# Mutating a minibinder against the ribonuclease P protein component

The binder in this run covered a patch of the ribonuclease P protein component from Eubacteriales where a helix gives way to the edge of a beta sheet. The helix offered a tyrosine and an arginine, the edge strand offered backbone hydrogen bonds, and the face of the sheet held several hydrophobic side chains.

Target sequence: MNKALRLTNSASFNYIYRNGTALSSPILVLFYVKAAGLKFGVSVSKKVGGSVARNKAKRRIREAIRKILPRLGGNYNYVISAREGIADASFDDILGALLSLFEKAGHLKA

Starting sequence of the 63-residue minibinder: MEFNEEAFEKLVKVFKNGDASEDEMVKARIEFLDANPGYKVSIKEKPLEDPDEFEVTFIVKKL

The two are predicted to dock like this:
Amino acid sequence: MNKALRLTNSASFNYIYRNGTALSSPILVLFYVKAAGLKFGVSVSKKVGGSVARNKAKRRIREAIRKILPRLGGNYNYVISAREGIADASFDDILGALLSLFEKAGHLKA
Amino acid sequence: MEFNEEAFEKLVKVFKNGDASEDEMVKARIEFLDANPGYKVSIKEKPLEDPDEFEVTFIVKKL
């Protein structure tokens, strides 16, 4: 995922948590708020495991975002939060869950 | 099927607390969404002219 698309500071995460919309699946939570551009933050629950497991989850989520990105057209800041069940999920499960959340948000292009 | 009012009341209480941590806010949202599958929740904080007051709007929508 392009570093220019990364949400980089805690104030931006906090703003989304306080002023955003949230919806969830068994393995992911999607937070979003309207913004001037398009940025993505990734957060992983400590219940996923140690630093190696959490970093693997972050990389897989960022790759899923990269595959979905051509289907997103709005100006939003997003946070994708991994729940503990992600440790047992395949990449296809992660991609499918994230697509479903964007679809339910109404953010996927036709 | 039924909206879980207790989970909603807990969510409101966390966001009315001006001292809630980021972790507490995220936990409250997740607990609300788990208690109310098939919903999304939008929250907006708006400062008012009185610095001791702020407005919090909750919009809950069935998916």
């Amino acid at each position: 995922m392009n570093k220019a698309l990364r949400l980089t500071n805690s104030a931006s995460f906090n703003y989304i948590y306080r002023n955003g919309t949230a919806l969830s699946s068994p393995i992911l939570v999607l937070f979003y708020v309207k913004a001037a551009g398009l940025k993505f933050g990734v957060s992983v629950s400590k219940k996923v495991g140690g630093s190696v497991a959490r970093n693997k989850a972050k990389r897989r989520i960022r790759e899923a975002i990269r595959k979905i990105l051509p289907r997103l057209g709005g100006n939003y800041n997003y946070v994708i939060s991994a729940r503990e069940g992600i440790a047992d999920a395949s990449f296809d499960d992660i991609l499918g869950a994230l697509l479903s959340l964007f679809e339910k948000a109404g953010h996927l292009k036709a | 099927m039924e909206f879980n009012e207790e989970a909603f009341e807990k969510l409101v209480k966390v966001f009315k607390n001006g001292d809630a941590s980021e972790d507490e806010m995220v936990k409250a949202r997740i607990e609300f969404l788990d208690a109310n599958p098939g919903y999304k929740v939008s929250i907006k904080e708006k400062p008012l002219e009185d610095p001791d007051e702020f407005e919090v709007t909750f919009i809950v929508k069935k998916l």

None of these binders was made or assayed, and every structure and binding effect is a prediction.

At the start, the binder's second helix lay across target residues Y17, A22, V29 and F31. Its first strand paired with the target's backbone at G20 and A22, while binder residues F15, M25 and E45 gathered around the target's R18. Each round applied mutations to the working design, meaning the best binder found up to that point.

Round 1. With L33->I in its second helix, the binder was predicted to bind the target less readily. Leucine had rested against the target's A22, L23 and S24, whereas the isoleucine variant could not be placed reliably on the target. Isoleucine has the same volume but branches closer to the backbone, which suggests that shape mattered here. The mutation was dropped.

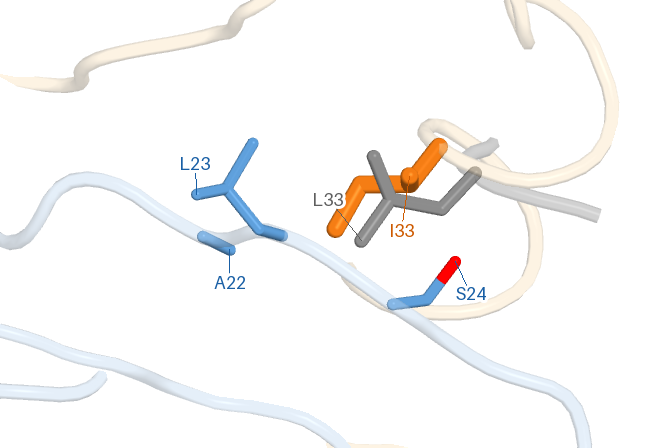
L33->I beside target residues A22, L23 and S24, with the old side chain in gray, the new one in orange and the target's residues in blue. Each close-up shows one of several predicted models, with close polar atoms joined by dashes; a bond that most other predictions lack is treated as absent in the text.

Round 2. Relative to the working design, a variant with V41->A and E45->A in the first strand was expected to bind worse. Valine had made a backbone hydrogen bond to the target's A22, and glutamate had formed a salt bridge with the target's R18 and a backbone bond to its N19. No dependable binding arrangement emerged. The missing charge or alanine's weaker preference for strands could have been responsible, and neither mutation was kept.

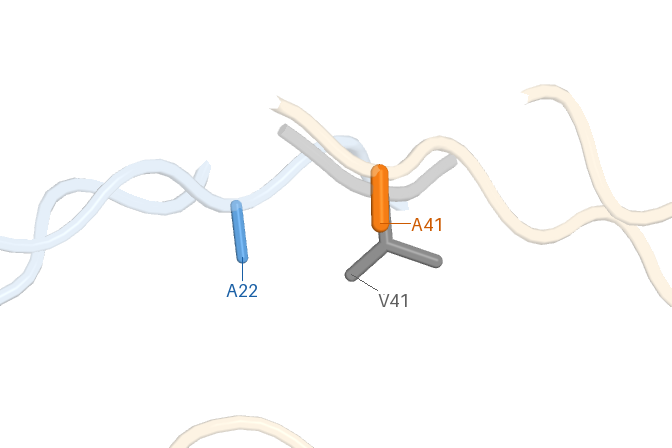
V41->A next to the target's A22.

Round 3. When the second helix received E22->Q and I30->V, the binder was predicted to bind more strongly. Glutamate had simply leaned on the target's Y17. Glutamine kept that contact, reached the target's N14 and hydrogen-bonded to its S10, backbone included. An amide can donate hydrogen bonds where a charged carboxylate cannot, which may explain the fit. The smaller valine only grazed the target's V29 and R83, where isoleucine had sat against V29. Elsewhere, the binder's G18 gained a backbone bond to the target's R18, and the binder's M25 met the target's Y17. The credit could not be divided, and both mutations entered the working design.

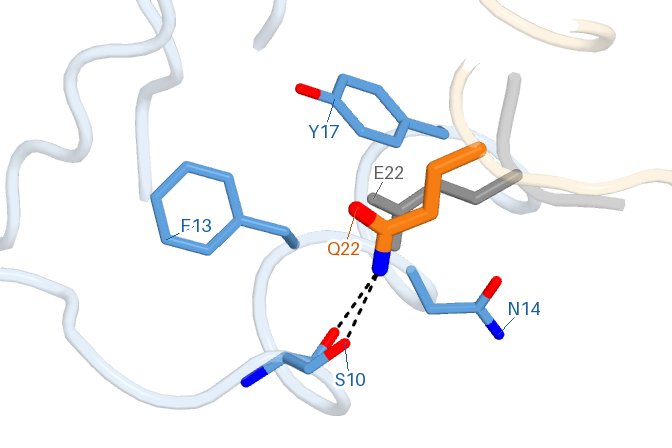
E22->Q among target residues S10, F13, N14 and Y17.

Round 4. Introduced into the working design, F15->A and L33->V produced a large loss in predicted binding. The phenylalanine, in the first helix, had only brushed the target's Y17 and R18, while the leucine had covered the target's A22, L23 and S24. With both side chains shortened, the binder's position became uncertain. Lost hydrophobic bulk at either site was a plausible cause, and the pair was discarded.

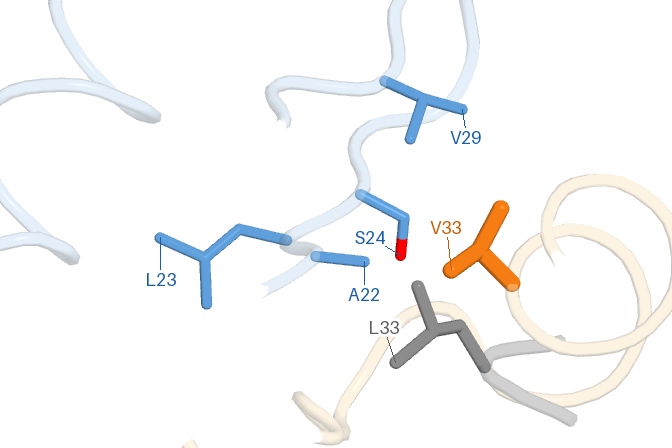
L33->V with target residues A22, L23, S24 and V29.

Round 5. For binding to the target, M25->Q in the second helix was computed to be harmful. Methionine had touched both Y17 and R18 of the target, but glutamine held only R18. The binder's G18 and A20 also lost their backbone bonds to that arginine, although its I43 gained contact with it. A polar amide probably suited the spot beside the tyrosine ring less well, and methionine stayed.

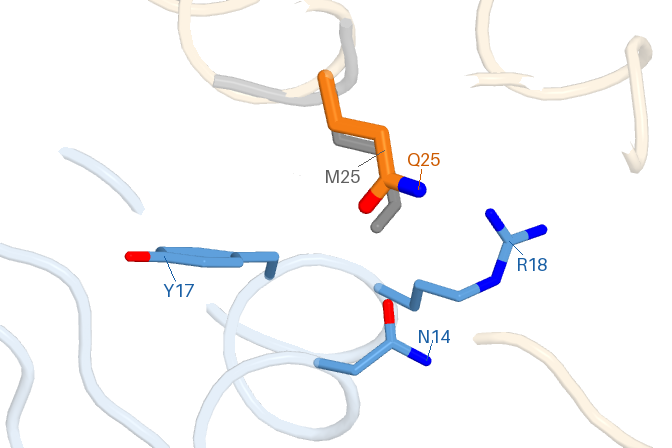
M25->Q near the target's N14, Y17 and R18.

Round 6. Together, F15->Y and M25->D were predicted to make a far looser binder than the working design. Phenylalanine had lightly touched the target's Y17 and R18, and methionine had nestled against both. The variant gave no trustworthy complex to inspect. A short, charged aspartate seemed a poor substitute for methionine, but tyrosine's added hydroxyl could also have contributed. Both were set aside.

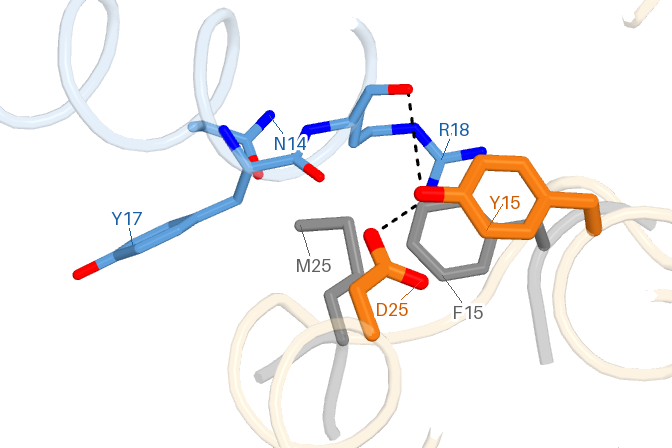
M25->D and F15->Y with target residues N14, Y17 and R18.

Round 7. Carrying D34->E in the second helix and K44->F in the first strand, the binder was expected to bind less readily. Glutamate preserved aspartate's salt bridge to the target's R83 and also lay against that side chain. Phenylalanine, like lysine before it, hardly reached the target's R18 and N19. The binder's G18 lost its backbone bond to the target's R18, but otherwise the contacts offered little explanation. The working design was unchanged.

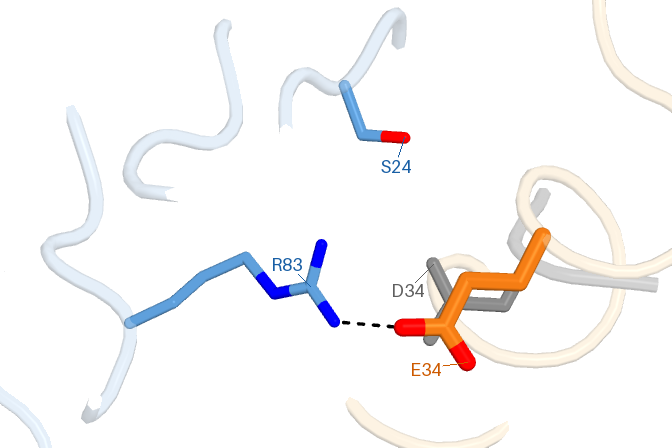
D34->E beside the target's S24 and R83.

Round 8. Compared with the working design, a variant with R29->L in the second helix and E45->W was predicted to bind about the same. Arginine had hydrogen-bonded to the target's backbone at Y17 and G20 and touched its A22 and F31; leucine retained only F31. Tryptophan traded glutamate's salt bridge with the target's R18 for a bond to that residue's backbone, while still lying against it. Either the lost polar contacts were worth little or the two mutations offset each other. Neither was adopted.

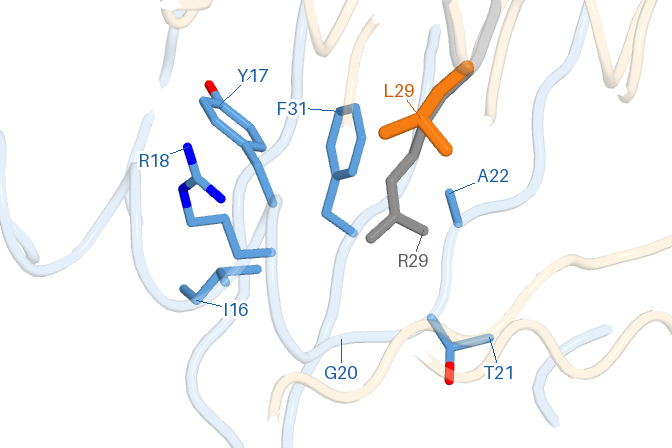
R29->L among target residues including Y17, G20, A22 and F31.

Round 9. When F15->D was made alone, the binder was predicted to bind far less strongly. Although phenylalanine had only skimmed the target's Y17 and R18, the aspartate variant found no convincing position on the target. Such light contacts did not explain so large a loss. The ring may have helped to hold the binder's own structure together, a job for which a small charged group is ill suited. Phenylalanine remained.

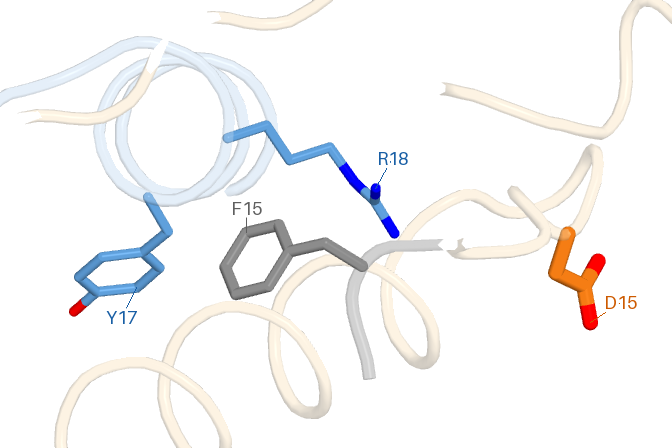
F15->D, with the variant laid onto the earlier design's pose, near the target's Y17 and R18.

Round 10. Placed in the loop between the working design's helices, G18->A produced a gain in predicted binding. Glycine's backbone bond to the target's R18 gave way to a faint contact, and the binder's A20 lost its bond to the same arginine. In exchange, the binder's F15 settled against that arginine and bonded to it through the backbone. Alanine is less flexible than glycine, so it may have steadied the loop in a useful shape. It joined the working design.

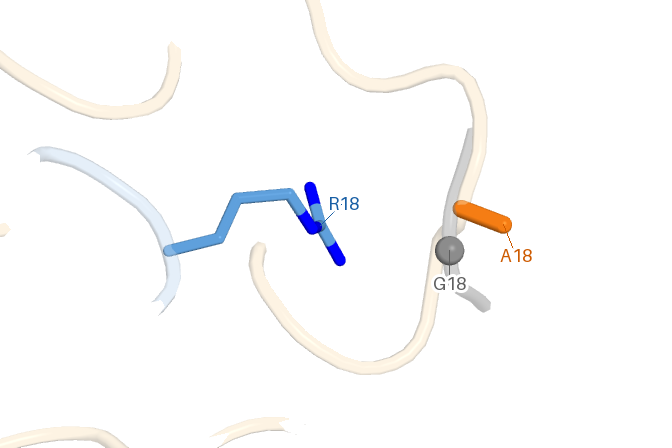
G18->A next to the target's R18.

Round 11. For predicted binding, the combination of L33->I and V41->I was very harmful. Both original residues had met the target's edge strand, leucine along A22, L23 and S24 and valine through a backbone bond to A22. The new complex was too uncertain for its contacts to be read. The result agreed with round 1, although the share due to position 41 was unknown, and the pair was rejected.

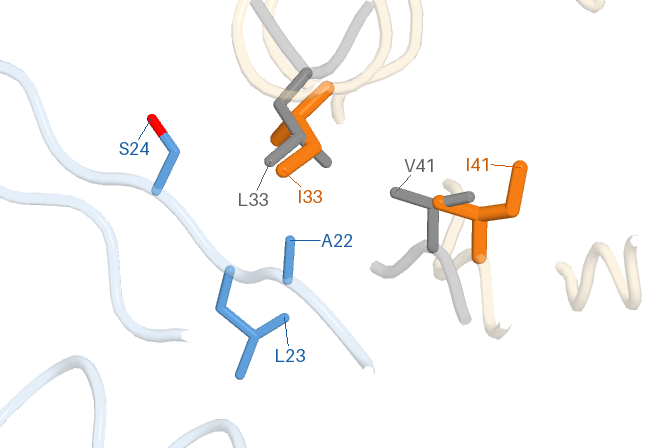
L33->I and V41->I alongside target residues A22, L23 and S24.

Round 12. Q22->R was predicted to make the working design a much looser binder. Yet arginine kept glutamine's hydrogen bonds to the target's S10 and its contact with Y17, and it added a bond to the target's N14 and a contact with F13. These contacts did not account for the loss. Confining a long, charged side chain here may have cost more than the extra interactions returned, and glutamine was retained.

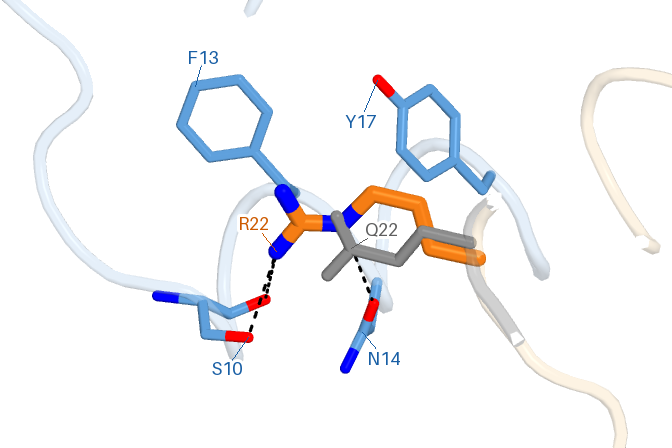
Q22->R among target residues S10, F13, N14 and Y17.

Round 13. With R29->T and V30->T in the second helix, the binder was predicted to bind far more readily. Threonine at binder position 29 gave up arginine's bonds to the target's backbone and touched only the target's F31. At position 30, threonine sat against the target's V29 and R83, which valine had scarcely reached. The binder's A18 gained a backbone bond to the target's R18, and the binder's Q22 gained a hydrogen bond and contact with the target's N14. Removing the bulky arginine may have let the helix seat better, but its removal in round 8 had brought no net gain, so threonine itself at either site may have mattered. Both mutations were carried forward.

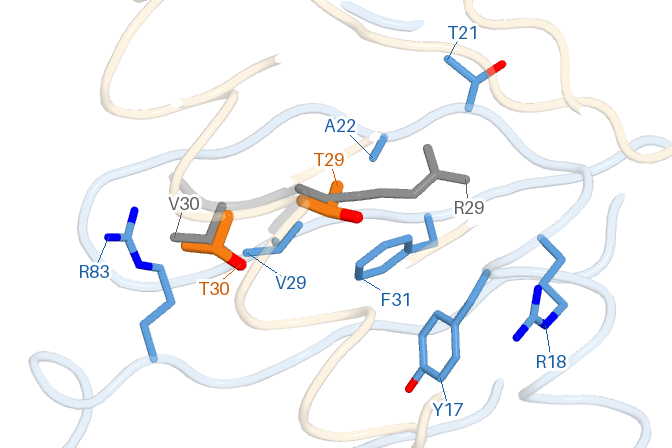
R29->T and V30->T with target residues including Y17, V29, F31 and R83.

Round 14. Relative to the new working design, a variant with V41->I and I43->L was expected to bind about equally well. Both positions kept their backbone bonds, to the target's A22 and G20 respectively. Leucine lost isoleucine's contact with the target's R18, and the binder's L63 left the target's L23. Because strand pairing uses main-chain atoms, it could plausibly tolerate similar hydrophobic side chains. The mutations were not kept.

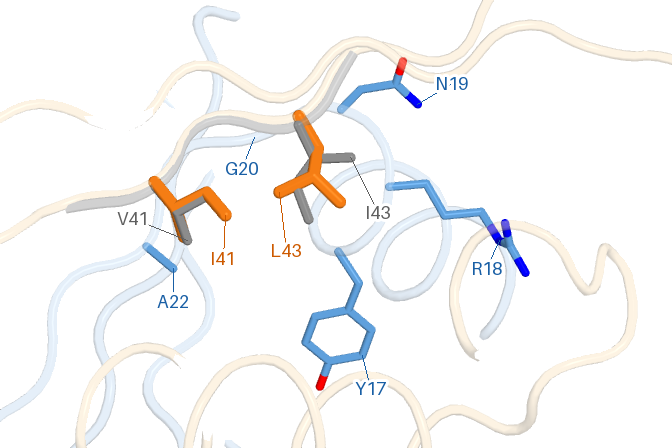
I43->L and V41->I beside the target's Y17, R18, N19, G20 and A22.

Round 15. When given M25->L and, at its C-terminus, L63->M, the binder was predicted to bind about as strongly as before. Leucine took over methionine's contacts with the target's Y17 and R18, and the new terminal methionine still met the target's L23 and K104. Both sites appeared to accept a similar nonpolar replacement. The contacts that binder residues A18 and Q22 had gained in round 13 disappeared, which argued against their being the main source of that gain. The working design stood.

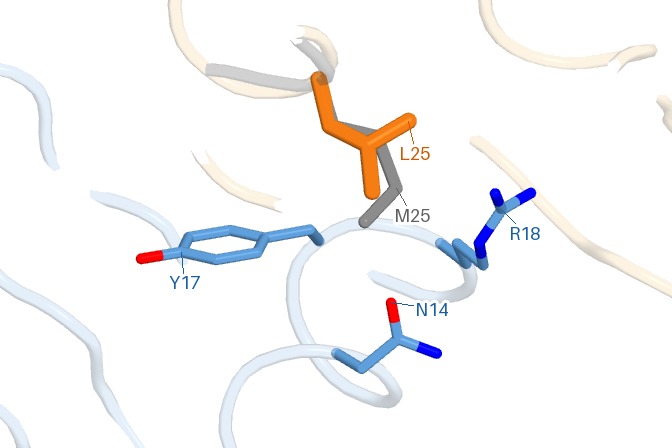
M25->L near target residues N14, Y17 and R18.

Round 16. Introduced into the working design, F15->L caused a large drop in computed binding. Leucine kept the backbone bond to the target's R18 but no longer lay against it as phenylalanine had. The binder's A18 also lost its bond to that arginine, and its Q22 fitted less closely against the target's N14. Hydrophobicity alone was apparently insufficient, and the ring's size or flat face may have been needed. The mutation was dropped.

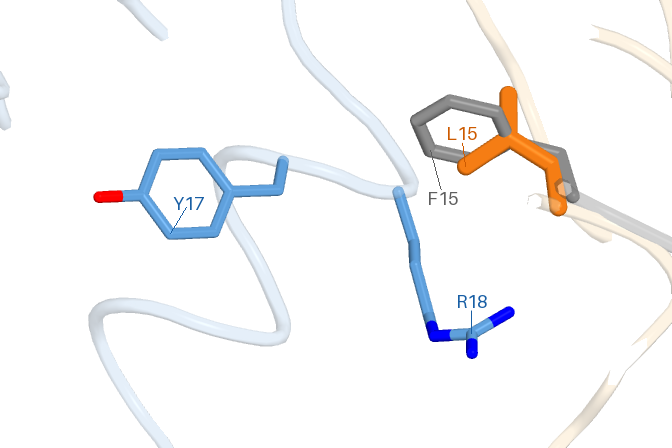
F15->L beside the target's Y17 and R18.

Round 17. For binding to the target, F15->K with L33->F was predicted to be very harmful. Lysine retained the contacts with the target's R18 and added a bond to the backbone of its Y17, while phenylalanine covered the same target residues as leucine had. However, the binder's V26, T30 and I43 lost contact with the target's F31, V29 and R18, respectively. The larger ring may have lifted the helix, or lysine's charge may have been unwelcome beside an arginine. The effects could not be separated, and both mutations were discarded.

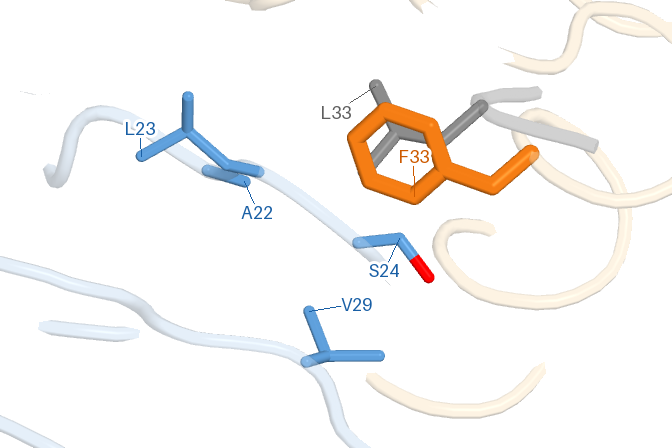
L33->F with target residues A22, L23, S24 and V29.

Round 18. On its own, I43->L left predicted binding neither clearly tighter nor looser than that of the working design. The backbone bond to the target's G20 survived, the side-chain contact with its R18 vanished, and the binder's K40 picked up the target's L23. As in round 14, the strand pairing seemed to matter more than the choice between these side chains. Isoleucine stayed.

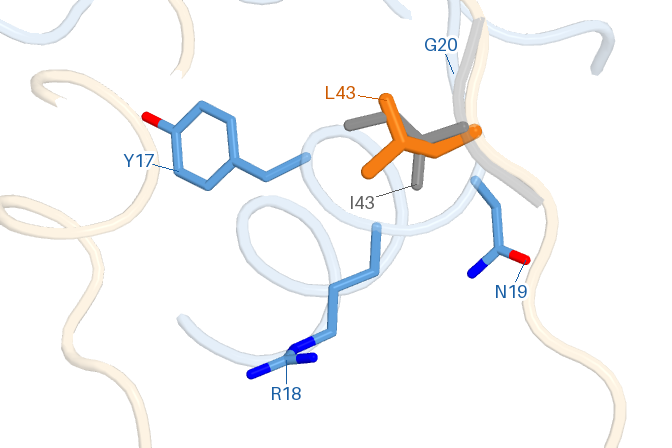
I43->L alongside the target's Y17, R18, N19 and G20.

The best design overall was the one from round 13. It differed from the start by G18->A, E22->Q, R29->T and I30->T, the last by way of valine. It was predicted to bind far better than the starting design, and its interface was modelled with confidence.

Final sequence: MEFNEEAFEKLVKVFKNADASQDEMVKATTEFLDANPGYKVSIKEKPLEDPDEFEVTFIVKKL

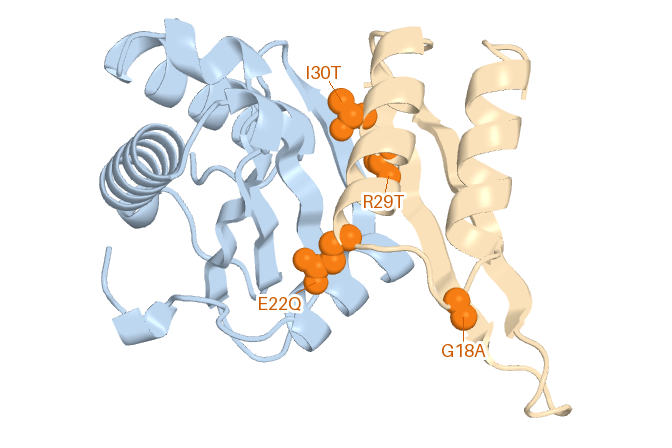
The whole final complex, with the target in pale blue, the binder in pale orange and the side chains that differ from the start as orange spheres.

Against this target, the predictions favored a binder that paired with the edge strand, enclosed the target's R18 and laid a helix across the sheet. Binder positions 41 and 43 supplied the pairing and accepted similar hydrophobic residues. Around the target's Y17 and R18, the preferred binder residues were phenylalanine at 15, alanine over glycine at 18, and a nonpolar methionine or leucine at 25. Along the binder's second helix, the predictions favored glutamine at 22 facing the target's S10 and N14, threonines together at 29 and 30 over its F31 and V29, and leucine at 33 against its A22, L23 and S24. Binder residues D23, D34 and E45 completed the modelled interface through salt bridges to the target's K46, R83 and R18, respectively.

The predictions argued most clearly against replacing the binder's F15 or L33, putting a polar residue at 25, or putting arginine at 22. Extra contacts were no guarantee of better predicted binding, and the shape and polarity of each side chain appeared to be the better guide.